The surface this nanobody covers, on a DUF5753 domain-containing protein from Actinosynnema sp. ALI-1.44, combines a helix bearing acidic residues and alanines, neighbouring strands with exposed histidines, and an acidic loop. All structures and binding effects here are computed rather than measured, with a model scoring each interface.

Target sequence: MVLRKRNPLHIHTLIDEAALRRIIGTRAVMVDQLDHLVEMAKMANVTIQVLPLDLCTPGPYSGTMILLSYPESDEPDSAYVESMAGGETIGDDAVVATLSNVWEDIAAAAPSPQKSIKAIKAIRGEHAGR

Starting nanobody: QVQLVESGGGSVQAGGSLRLSCAASGSTDNILVSGWFRQAPGKEREGVAALGWSGDDTYYADSVKGRFTVSLDNAKNTVYLQMNSLKPEDTALYYCAAKYIPVGKFLRAKSYRYWGQGTQVTVSA

Structure prediction before any mutation:
């Protein structure tokens, strides 16, 4: 039997610029983390956008938000949001639809994925040079 | 704030071809998915084709597979729908739509927030 190709999960991630600049651990750890983000962004099913410090943040979260879908499947979309109180996975269709609408507006206003990767590389360079 | 403008609609006899264009302006750097939809009088808007801007992934409704081709000219921020072997049942107002996230169901109208005003395609028997 020939191996069947599955549609991969599509992932969209919004990352606050502050999270890229805040040093957690050492600067070497930050460099490794930012290099990992750049590598993840090379995957066709992964999109990363950075929210600049001067962009209005959506609601109570300013960290990382992730939307997940299988676009050619009936499987429900889901969202993951992280806060000081811990991460939360959201599967309720009405809530996910509302978040997706807000997400579309933020993604439209934020730097493009290509510009976001350039920003990550620049911040990585700042960590590495110190 | 993206603006989407469709063009290229018109009248053609069955078996003919048309090419629709959707020119995007404004906040175009962030567009990740474009979709083509159509609505005939008295019917609901239905997905026709969709295209990912970065991966060249394409999606088609079963009713148009093999006849329609979606493509992107990234330099012009323009998405095309090449429609071949047109049938009278392809008669509709055709809309383009854009998504800034690559999540959701790409042939479902509810997944899109940004829309053009549409261009009419009429196919005579």
């Amino acid at each position: 039997m020939v191996l069947r190709k599955r549609n991969p999960l599509h992932i969209h991630t919004l990352i606050d610029e502050a999270a890229l600049r805040r040093i957690i651990g050492t600067r070497a750890v930050m460099v490794d983390q930012l290099d990992h983000l750049v590598e993840m962004a090379k995957m066709a099913n992964v999109t990363i956008q950075v929210l600049p410090l001067d962009l209005c943040t959506p609601g109570p979260y300013s960290g990382t938000m992730i939307l997940l879908s299988y676009p050619e499947s009936d499987e429900p979309d889901s969202a993951y949001v992280e806060s000081m109180a811990g991460g939360e996975t959201i599967g309720d269709d009405a809530v996910v639809a509302t978040l997706s609408n807000v997400w579309e507006d933020i993604a439209a206003a934020a730097p493009s994925p290509q510009k976001s990767i350039k920003a990550i590389k620049a911040i990585r360079g700042e960590h590495a040079g110190r | 704030q993206v603006q989407l403008v469709e063009s290229g609609g018109g009248s053609v006899q069955a078996g003919g071809s048309l090419r629709l264009s959707c020119a995007a302006s404004g906040s175009t750097d962030n567009i990740l998915v474009s979709g083509w939809f159509r609505q005939a009088p008295g019917k609901e808007r239905e997905g026709v084709a969709a295209l990912g801007w970065s991966g060249d992934d394409t999606y088609y409704a079963d009713s148009v597979k093999g006849r329609f081709t979606v493509s992107l000219d990234n330099a012009k921020n323009t998405v095309y729908l090449q429609m071949n072997s047109l049938k009278p049942e392809d008669t509709a107002l055709y809309y383009c739509a854009a998504k800034y996230i690559p999540v959701g169901k790409f042939l479902r109208a509810k997944s899109y927030r940004y829309w053009g005003q549409g261009t009419q395609v009429t196919v005579s028997a």

Numbering is sequential along each chain and follows no antibody scheme. Every swap is in the binder, and each variant is built on and compared with the baseline, the best design so far.

## Variant 1

Asp29Leu in CDR1 joins Tyr100Arg, Pro102Asp and Val103Ile in CDR3. Asp29 only grazes the target, while Tyr100 rests on target Ala107 and Ala108, Pro102 on target His12 and Thr47, and Val103 on target Leu67 and Ser69. Predicted affinity is about unchanged, so the baseline stays. The variant cannot be placed reliably, which makes this weak evidence that the swaps are tolerated.

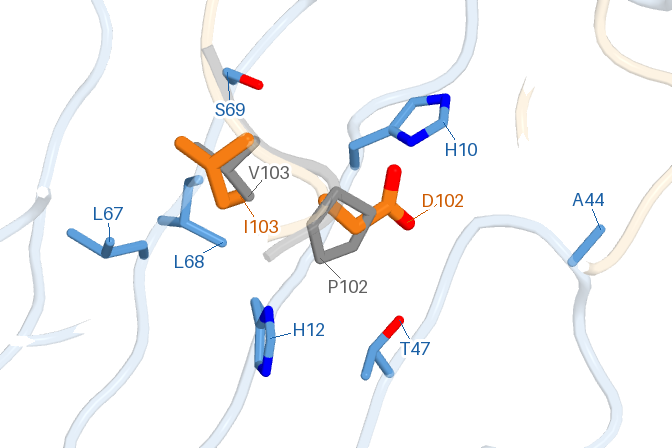
Val103Ile and Pro102Asp, with old side chains in gray, new ones in orange and target residues, including His10, His12 and Leu67, in blue. Each close-up shows one of several predicted models, with close polar atoms joined by dashes; the text goes by what most predictions agree on, which may be fewer bonds.

## Variant 2

The swaps are Leu32Arg, Lys99His, Tyr100Met and Ile101Tyr. Leu32 touches target Thr47, Lys99 forms a salt bridge with target Glu104, Tyr100 covers the helix alanines, and Ile101 sits against target His12, Trp103 and Glu104. The modelled interaction gets weaker. Tyrosine may be too bulky for the isoleucine's space, but there is no dependable structure to check this against.

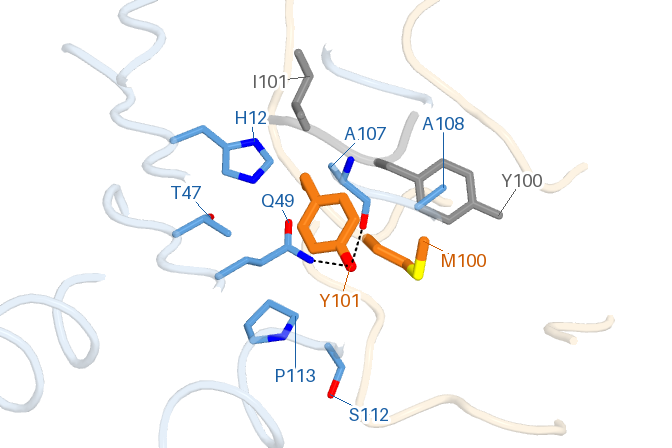
Ile101Tyr and Tyr100Met with target His12, Thr47, Ala107 and Ala108.

## Variant 3

Asp29Glu changes the interface rim, while Lys99Arg, Tyr100Leu and Ile101Thr change consecutive CDR3 residues that all contact target Glu104. By the score, this is roughly level with the baseline, and it is not kept. Preserving both charges and a branched side chain at binder position 101 may soften the change, although the new contacts are uncertain.

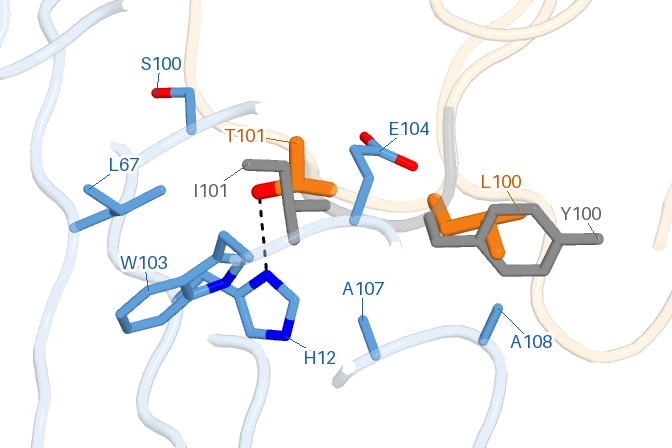
Tyr100Leu and Ile101Thr with target His12, Trp103, Glu104 and Ala108.

## Variant 4

Ser27Tyr, Tyr100Arg, Arg113Ile and Tyr114His all face the target helix. Ser27 brushes target Ala108, where Tyr100 also lies, while Arg113 and Tyr114 engage target Asp105 through a salt bridge and a hydrogen bond, respectively. The set is predicted to destabilize the complex. No trustworthy geometry emerges, but losing partners for that aspartate is a plausible cost.

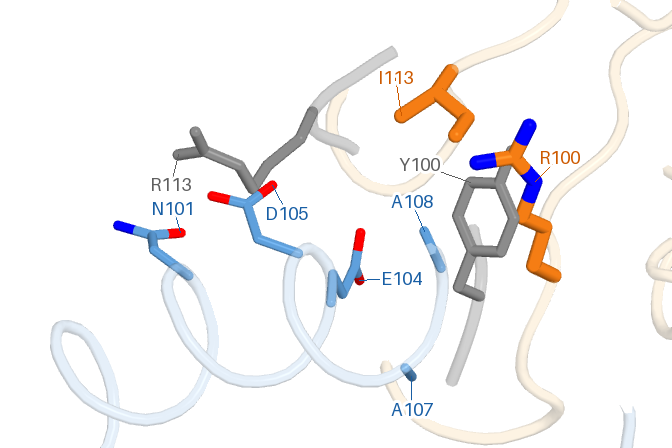
Tyr100Arg and Arg113Ile beside target Glu104, Asp105, Ala107 and Ala108.

## Variant 5

This one combines Tyr59Phe, Lys99Ile, Val103Pro and Tyr114Ile. Tyr59, in CDR2, leans on target Glu72, Val103 lies on the strands, and Lys99 and Tyr114 bond to target Glu104 and Asp105. Predicted affinity decreases, and the binding mode is unresolved. Isoleucine side chains cannot replace those polar bonds and proline restricts the loop backbone, so either could contribute.

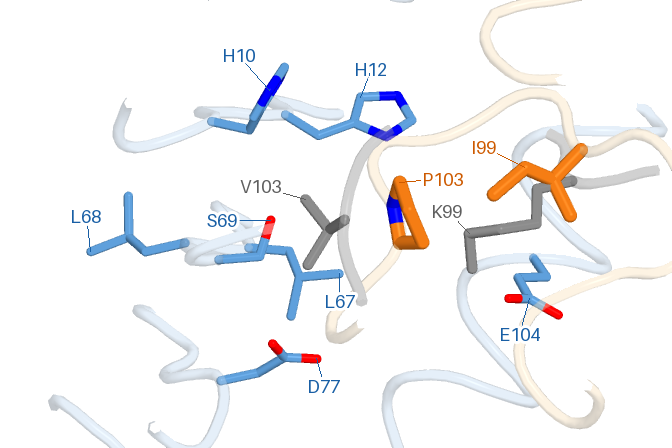
Val103Pro and Lys99Ile with target Leu67, Ser69 and Glu104.

## Variant 6

Asn30Trp comes with Ile101Val, Gly104Tyr and Arg113Gln. Asn30 hydrogen-bonds to the target backbone at Ala107, Ala108, Ala110 and Ser112, where the helix ends. The backbone of Gly104 bonds to target Ser69, and Ile101 and Arg113 lie against the helix. The result is inferior by the score. With no reliable placement, one can only suspect that tryptophan fits poorly where a small amide reaches several backbone groups.

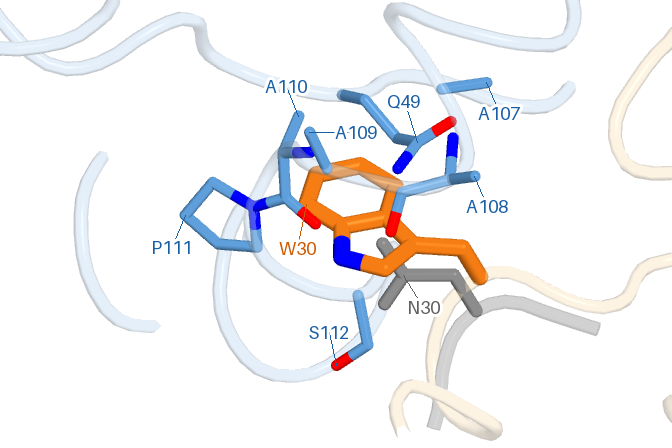
Asn30Trp laid onto the earlier design's pose, near target Ala107, Ala108, Ala110 and Ser112.

## Variant 7

Here the swaps are Asp29Lys, Asn30Gly, Val103Ala and Tyr114Val. Asp29 is peripheral, Asn30 holds the helix end, Val103 touches target Leu67 and Ser69, and Tyr114 bonds to target Asp105. The modelled interaction weakens. The new contacts cannot be read with confidence, though removing the asparagine amide and tyrosine hydroxyl probably costs hydrogen bonds.

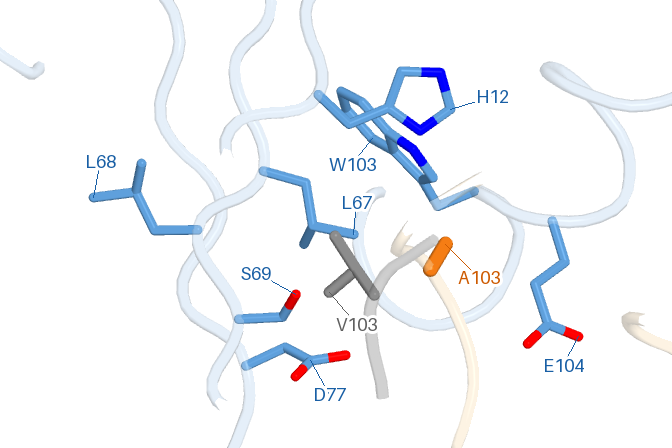
Val103Ala with target His12, Leu67, Ser69 and Asp77.

## Variant 8

Tyr59Asn alone replaces the ring lying against target Glu72. Predicted affinity hardly moves, and the baseline is retained. Asn59 makes no lasting target contact, and binder Gly104 loses its backbone bond to target Ser69. Neither contact seems to contribute much in this design.

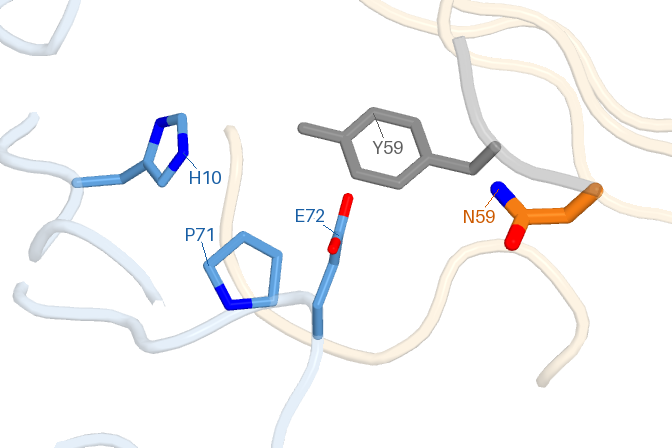
Tyr59Asn near target His10, Pro71 and Glu72.

## Variant 9

Arg113Trp changes a residue that lies along target Glu104 and pairs with target Asp105. This single swap is predicted to destabilize the complex. Where the tryptophan settles is unclear, but a flexible, positive side chain likely suits this acidic patch better than a bulky neutral ring.

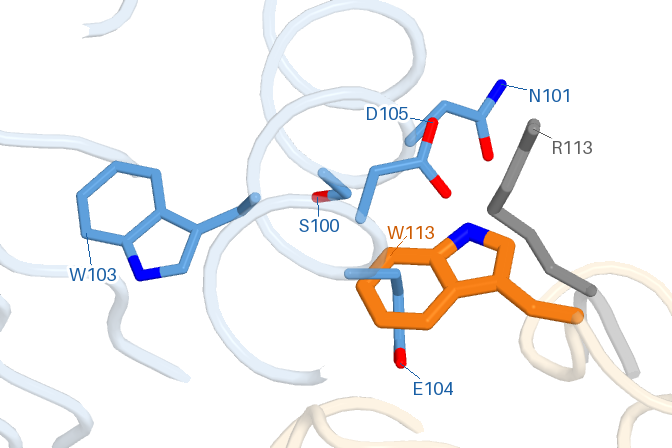
Arg113Trp laid onto the earlier design's pose, beside target Asn101, Glu104 and Asp105.

## Variant 10

Ser27Trp and Asp29Met alter glancing CDR1 contacts, while Ile101Asn and Arg113Thr replace the residues against target Trp103 and Asp105, respectively. Predicted affinity falls. The model offers no firm arrangement. Losing the arginine fits the previous result, and a polar amide may be a poor substitute for the packed isoleucine.

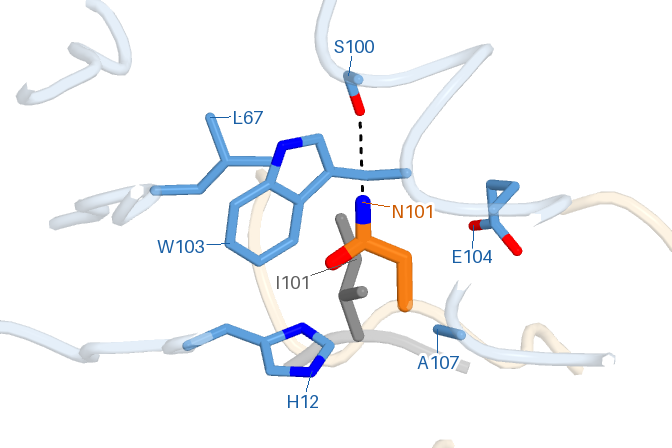
Ile101Asn among target His12, Leu67, Trp103 and Glu104.

## Variant 11

Phe106Tyr adds a hydroxyl to the CDR3 ring that touches target His10 and Pro71. Predicted affinity increases, and this becomes the baseline.

Tyr106 stays against target Pro71 and now hydrogen-bonds to target His10. That bond is the likely benefit, since histidine offers a polar partner that phenylalanine cannot use. Nearby contacts shift too: binder Gly104 trades its backbone bond to target Ser69 for one to Asp77, and binder Lys105 loses its links to target Tyr70 and Asp77.

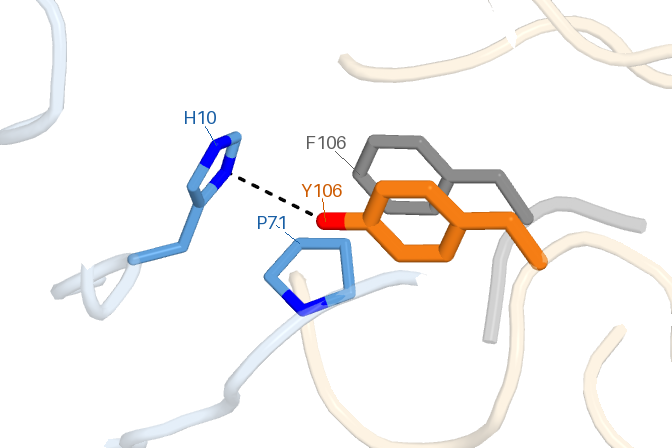
Phe106Tyr with target His10 and Pro71.

## Variant 12

Asn30Leu, Tyr59Lys, Val103Tyr and Gly104Lys go onto the Tyr106 baseline. There, Asn30 bonds to the helix end, Tyr59 touches target Pro71 and Glu72, and both Val103 and Gly104 contact target Asp77. The modelled interaction gets much weaker, with no credible docking geometry. Lost amide bonds and crowding in CDR3 are both reasonable suspects.

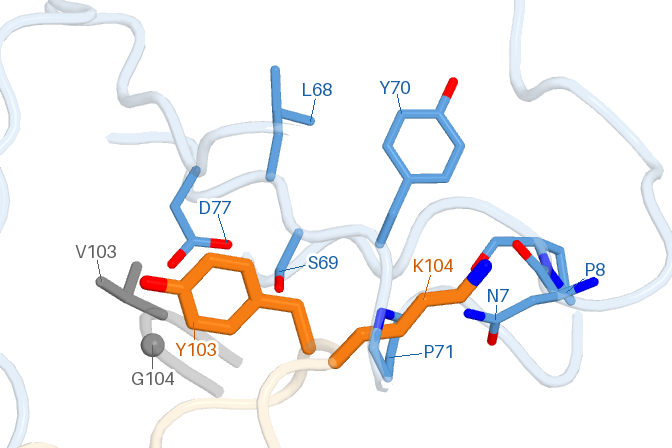
Val103Tyr and Gly104Lys laid onto the earlier design's pose, near target Ser69, Tyr70, Pro71 and Asp77.

## Variant 13

Tyr100Leu is now made on its own. The tyrosine covers target Ala107 and Ala108, and its backbone bonds to target His12 and Glu104. Leucine is inferior by the score.

Leu100 keeps the alanine contacts and the bond to target Glu104, but not the one to His12. Among other shifts, binder Lys99 loses its salt bridge and binder Asn30 its bond to target Ser112. The ring may help seat the surrounding loops, although this swap was part of the neutral variant 3, so context seems to matter.

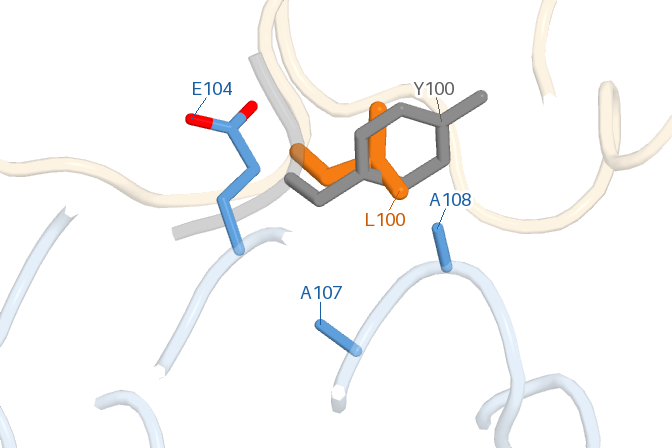
Tyr100Leu against target Glu104, Ala107 and Ala108.

## Variant 14

Asp29Ser at the rim accompanies Tyr100Asn, Ile101Leu and Gly104Phe. Tyr100 covers the alanines, Ile101 nestles among target His12, Leu67, Ser100, Trp103 and Glu104, and Gly104 bonds to target Asp77. Predicted affinity drops sharply. The structure is too uncertain to assign blame, though every variant replacing Gly104 with a large residue has fared worse, suggesting little room there.

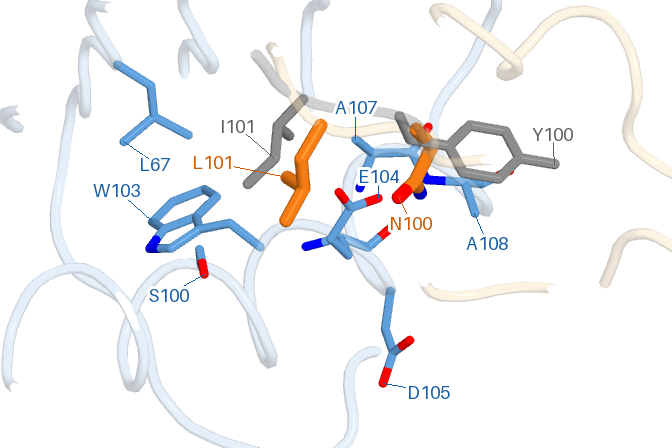
Ile101Leu and Tyr100Asn laid onto the earlier design's pose, with target Leu67, Trp103, Glu104 and Ala107.

## Variant 15

Tyr100His, Ile101Val, Ser111Ala and Arg113Leu surround target Glu104. Ser111 only skims it, the others contact it directly, and Arg113 also pairs with target Asp105. Together they are predicted to destabilize the complex.

His100 keeps the alanine packing, but Val101 no longer reaches target Leu67 or Ser100, and Ala111 and Leu113 scarcely meet the target. Binder Lys99 also loses its salt bridge. Thinner packing and lost charge pairing on the helix probably outweigh gains such as a bridge from binder Asp29 to target Lys115.

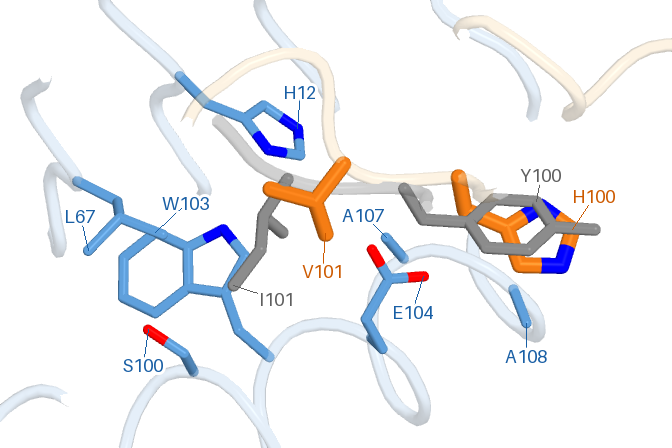
Ile101Val and Tyr100His with target His12, Leu67, Ser100, Glu104 and Ala108.

## Variant 16

The swaps are Asn30Met, Tyr59Arg, Tyr106His and Arg113Ser. In that order, the old residues contact the target's helix end, Glu72, His10 and Asp105. By the score, the variant is far inferior. Its placement is unreliable, but disturbing several separate polar anchors at once could account for the size of the drop.

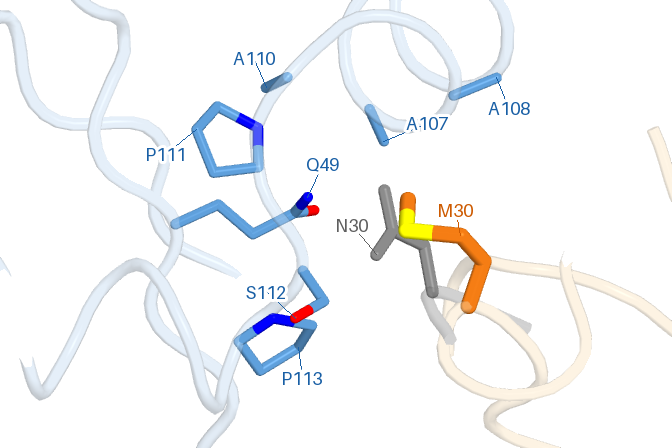
Asn30Met near target Ala107, Ala108, Ala110 and Ser112.

## Variant 17

Gly52Leu and Asp57Glu change CDR2 residues with no consistent target contact. They come with Pro102Leu and Val103Gly, where the proline lies on target His10, His12 and Ser69 and the valine on target Leu67, Asp77 and Ser100. The modelled interaction gets much stronger, and all four swaps enter the baseline.

Leu102 packs against both histidines and makes backbone hydrogen bonds to target His12 and Ser69, the first of them new. Unlike proline, leucine has a backbone NH to donate, and the adjacent glycine may help the loop adjust. Glu57 now rests against target Arg6, which binder Thr58 and Tyr59 also engage. Leu52 and Gly103 make only light contact.

Better strand contacts and a wider CDR2 footprint could both contribute, and no swap is isolated. The gain comes despite the loss of the salt bridge from binder Lys99.

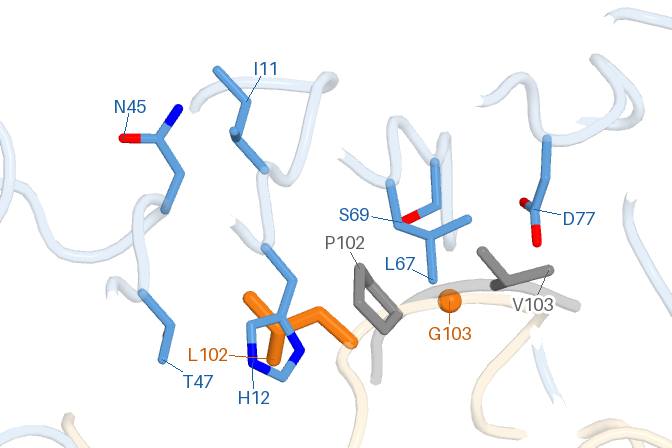
Pro102Leu and Val103Gly with target His12, Thr47, Leu67, Ser69 and Asp77.

## Variant 18

This variant carries Tyr59Phe, Ile101Arg, Tyr106Phe and Tyr114Ile. Tyr59 touches target Arg6 and Glu72, Ile101 spans the strands and helix, Tyr106 bonds to target His10, and Tyr114 rests on target Glu104. Predicted affinity decreases greatly.

Arg101 gains a salt bridge to target Glu104 but gives up His12 and Leu67. Phe106 loses target His10, Ile114 has no stable contact, and CDR2 lets go of target Arg6. The new charge pair apparently cannot repay those losses, and the reversal at binder position 106 is consistent with variant 11.

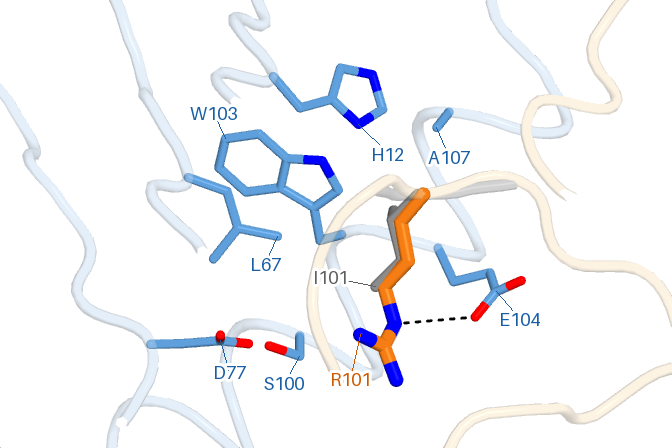
Ile101Arg among target His12, Leu67, Ser100 and Glu104.

## What the predictions favor

The best design is variant 17, which carries Gly52Leu, Asp57Glu, Pro102Leu, Val103Gly and Phe106Tyr. Its predicted affinity is far above that of the starting nanobody, and its interface is modelled with confidence.

Final sequence: QVQLVESGGGSVQAGGSLRLSCAASGSTDNILVSGWFRQAPGKEREGVAALLWSGDETYYADSVKGRFTVSLDNAKNTVYLQMNSLKPEDTALYYCAAKYILGGKYLRAKSYRYWGQGTQVTVSA

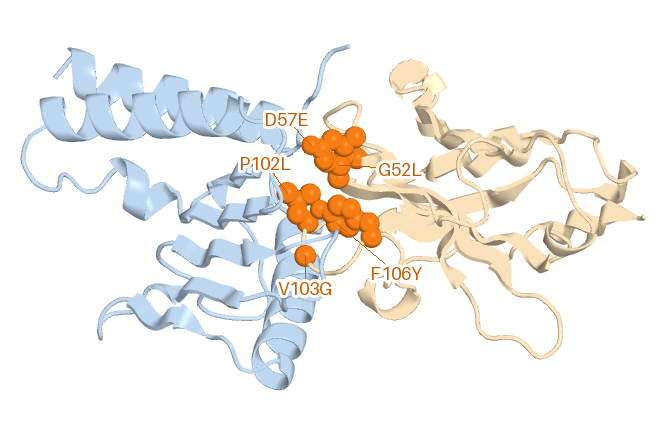
The whole final complex, with the target in pale blue, the binder in pale orange and side chains that differ from the start as orange spheres.

The clearest preferences come from single swaps. The predictions favor tyrosine at binder position 106, with a ring for target Pro71 and a hydroxyl for target His10. They also prefer tyrosine to leucine at binder position 100, over the helix, and arginine to tryptophan at 113, beside target Glu104 and Asp105.

Grouped swaps support the rest less directly. In the binder, they favor a small amide at 30 for the target's helix end, isoleucine at 101 between helix and strands, and leucine at 102 against the histidines, followed by glycines at 103 and 104. Glutamate at 57 and tyrosine at 59 extend the interface to target Arg6. Binder Lys105 bonds to the backbone of the acidic loop, but no variant tests it.

The changes to avoid, by these predictions, are bulk at binder position 104, a large or charged side chain at 101, and removal of the polar groups at 30, 106 and 113. Salt bridges alone are a poor guide even on this acidic surface: the best design does without the one from binder Lys99, and variants that gain a bridge while losing packing and other polar contacts score lower.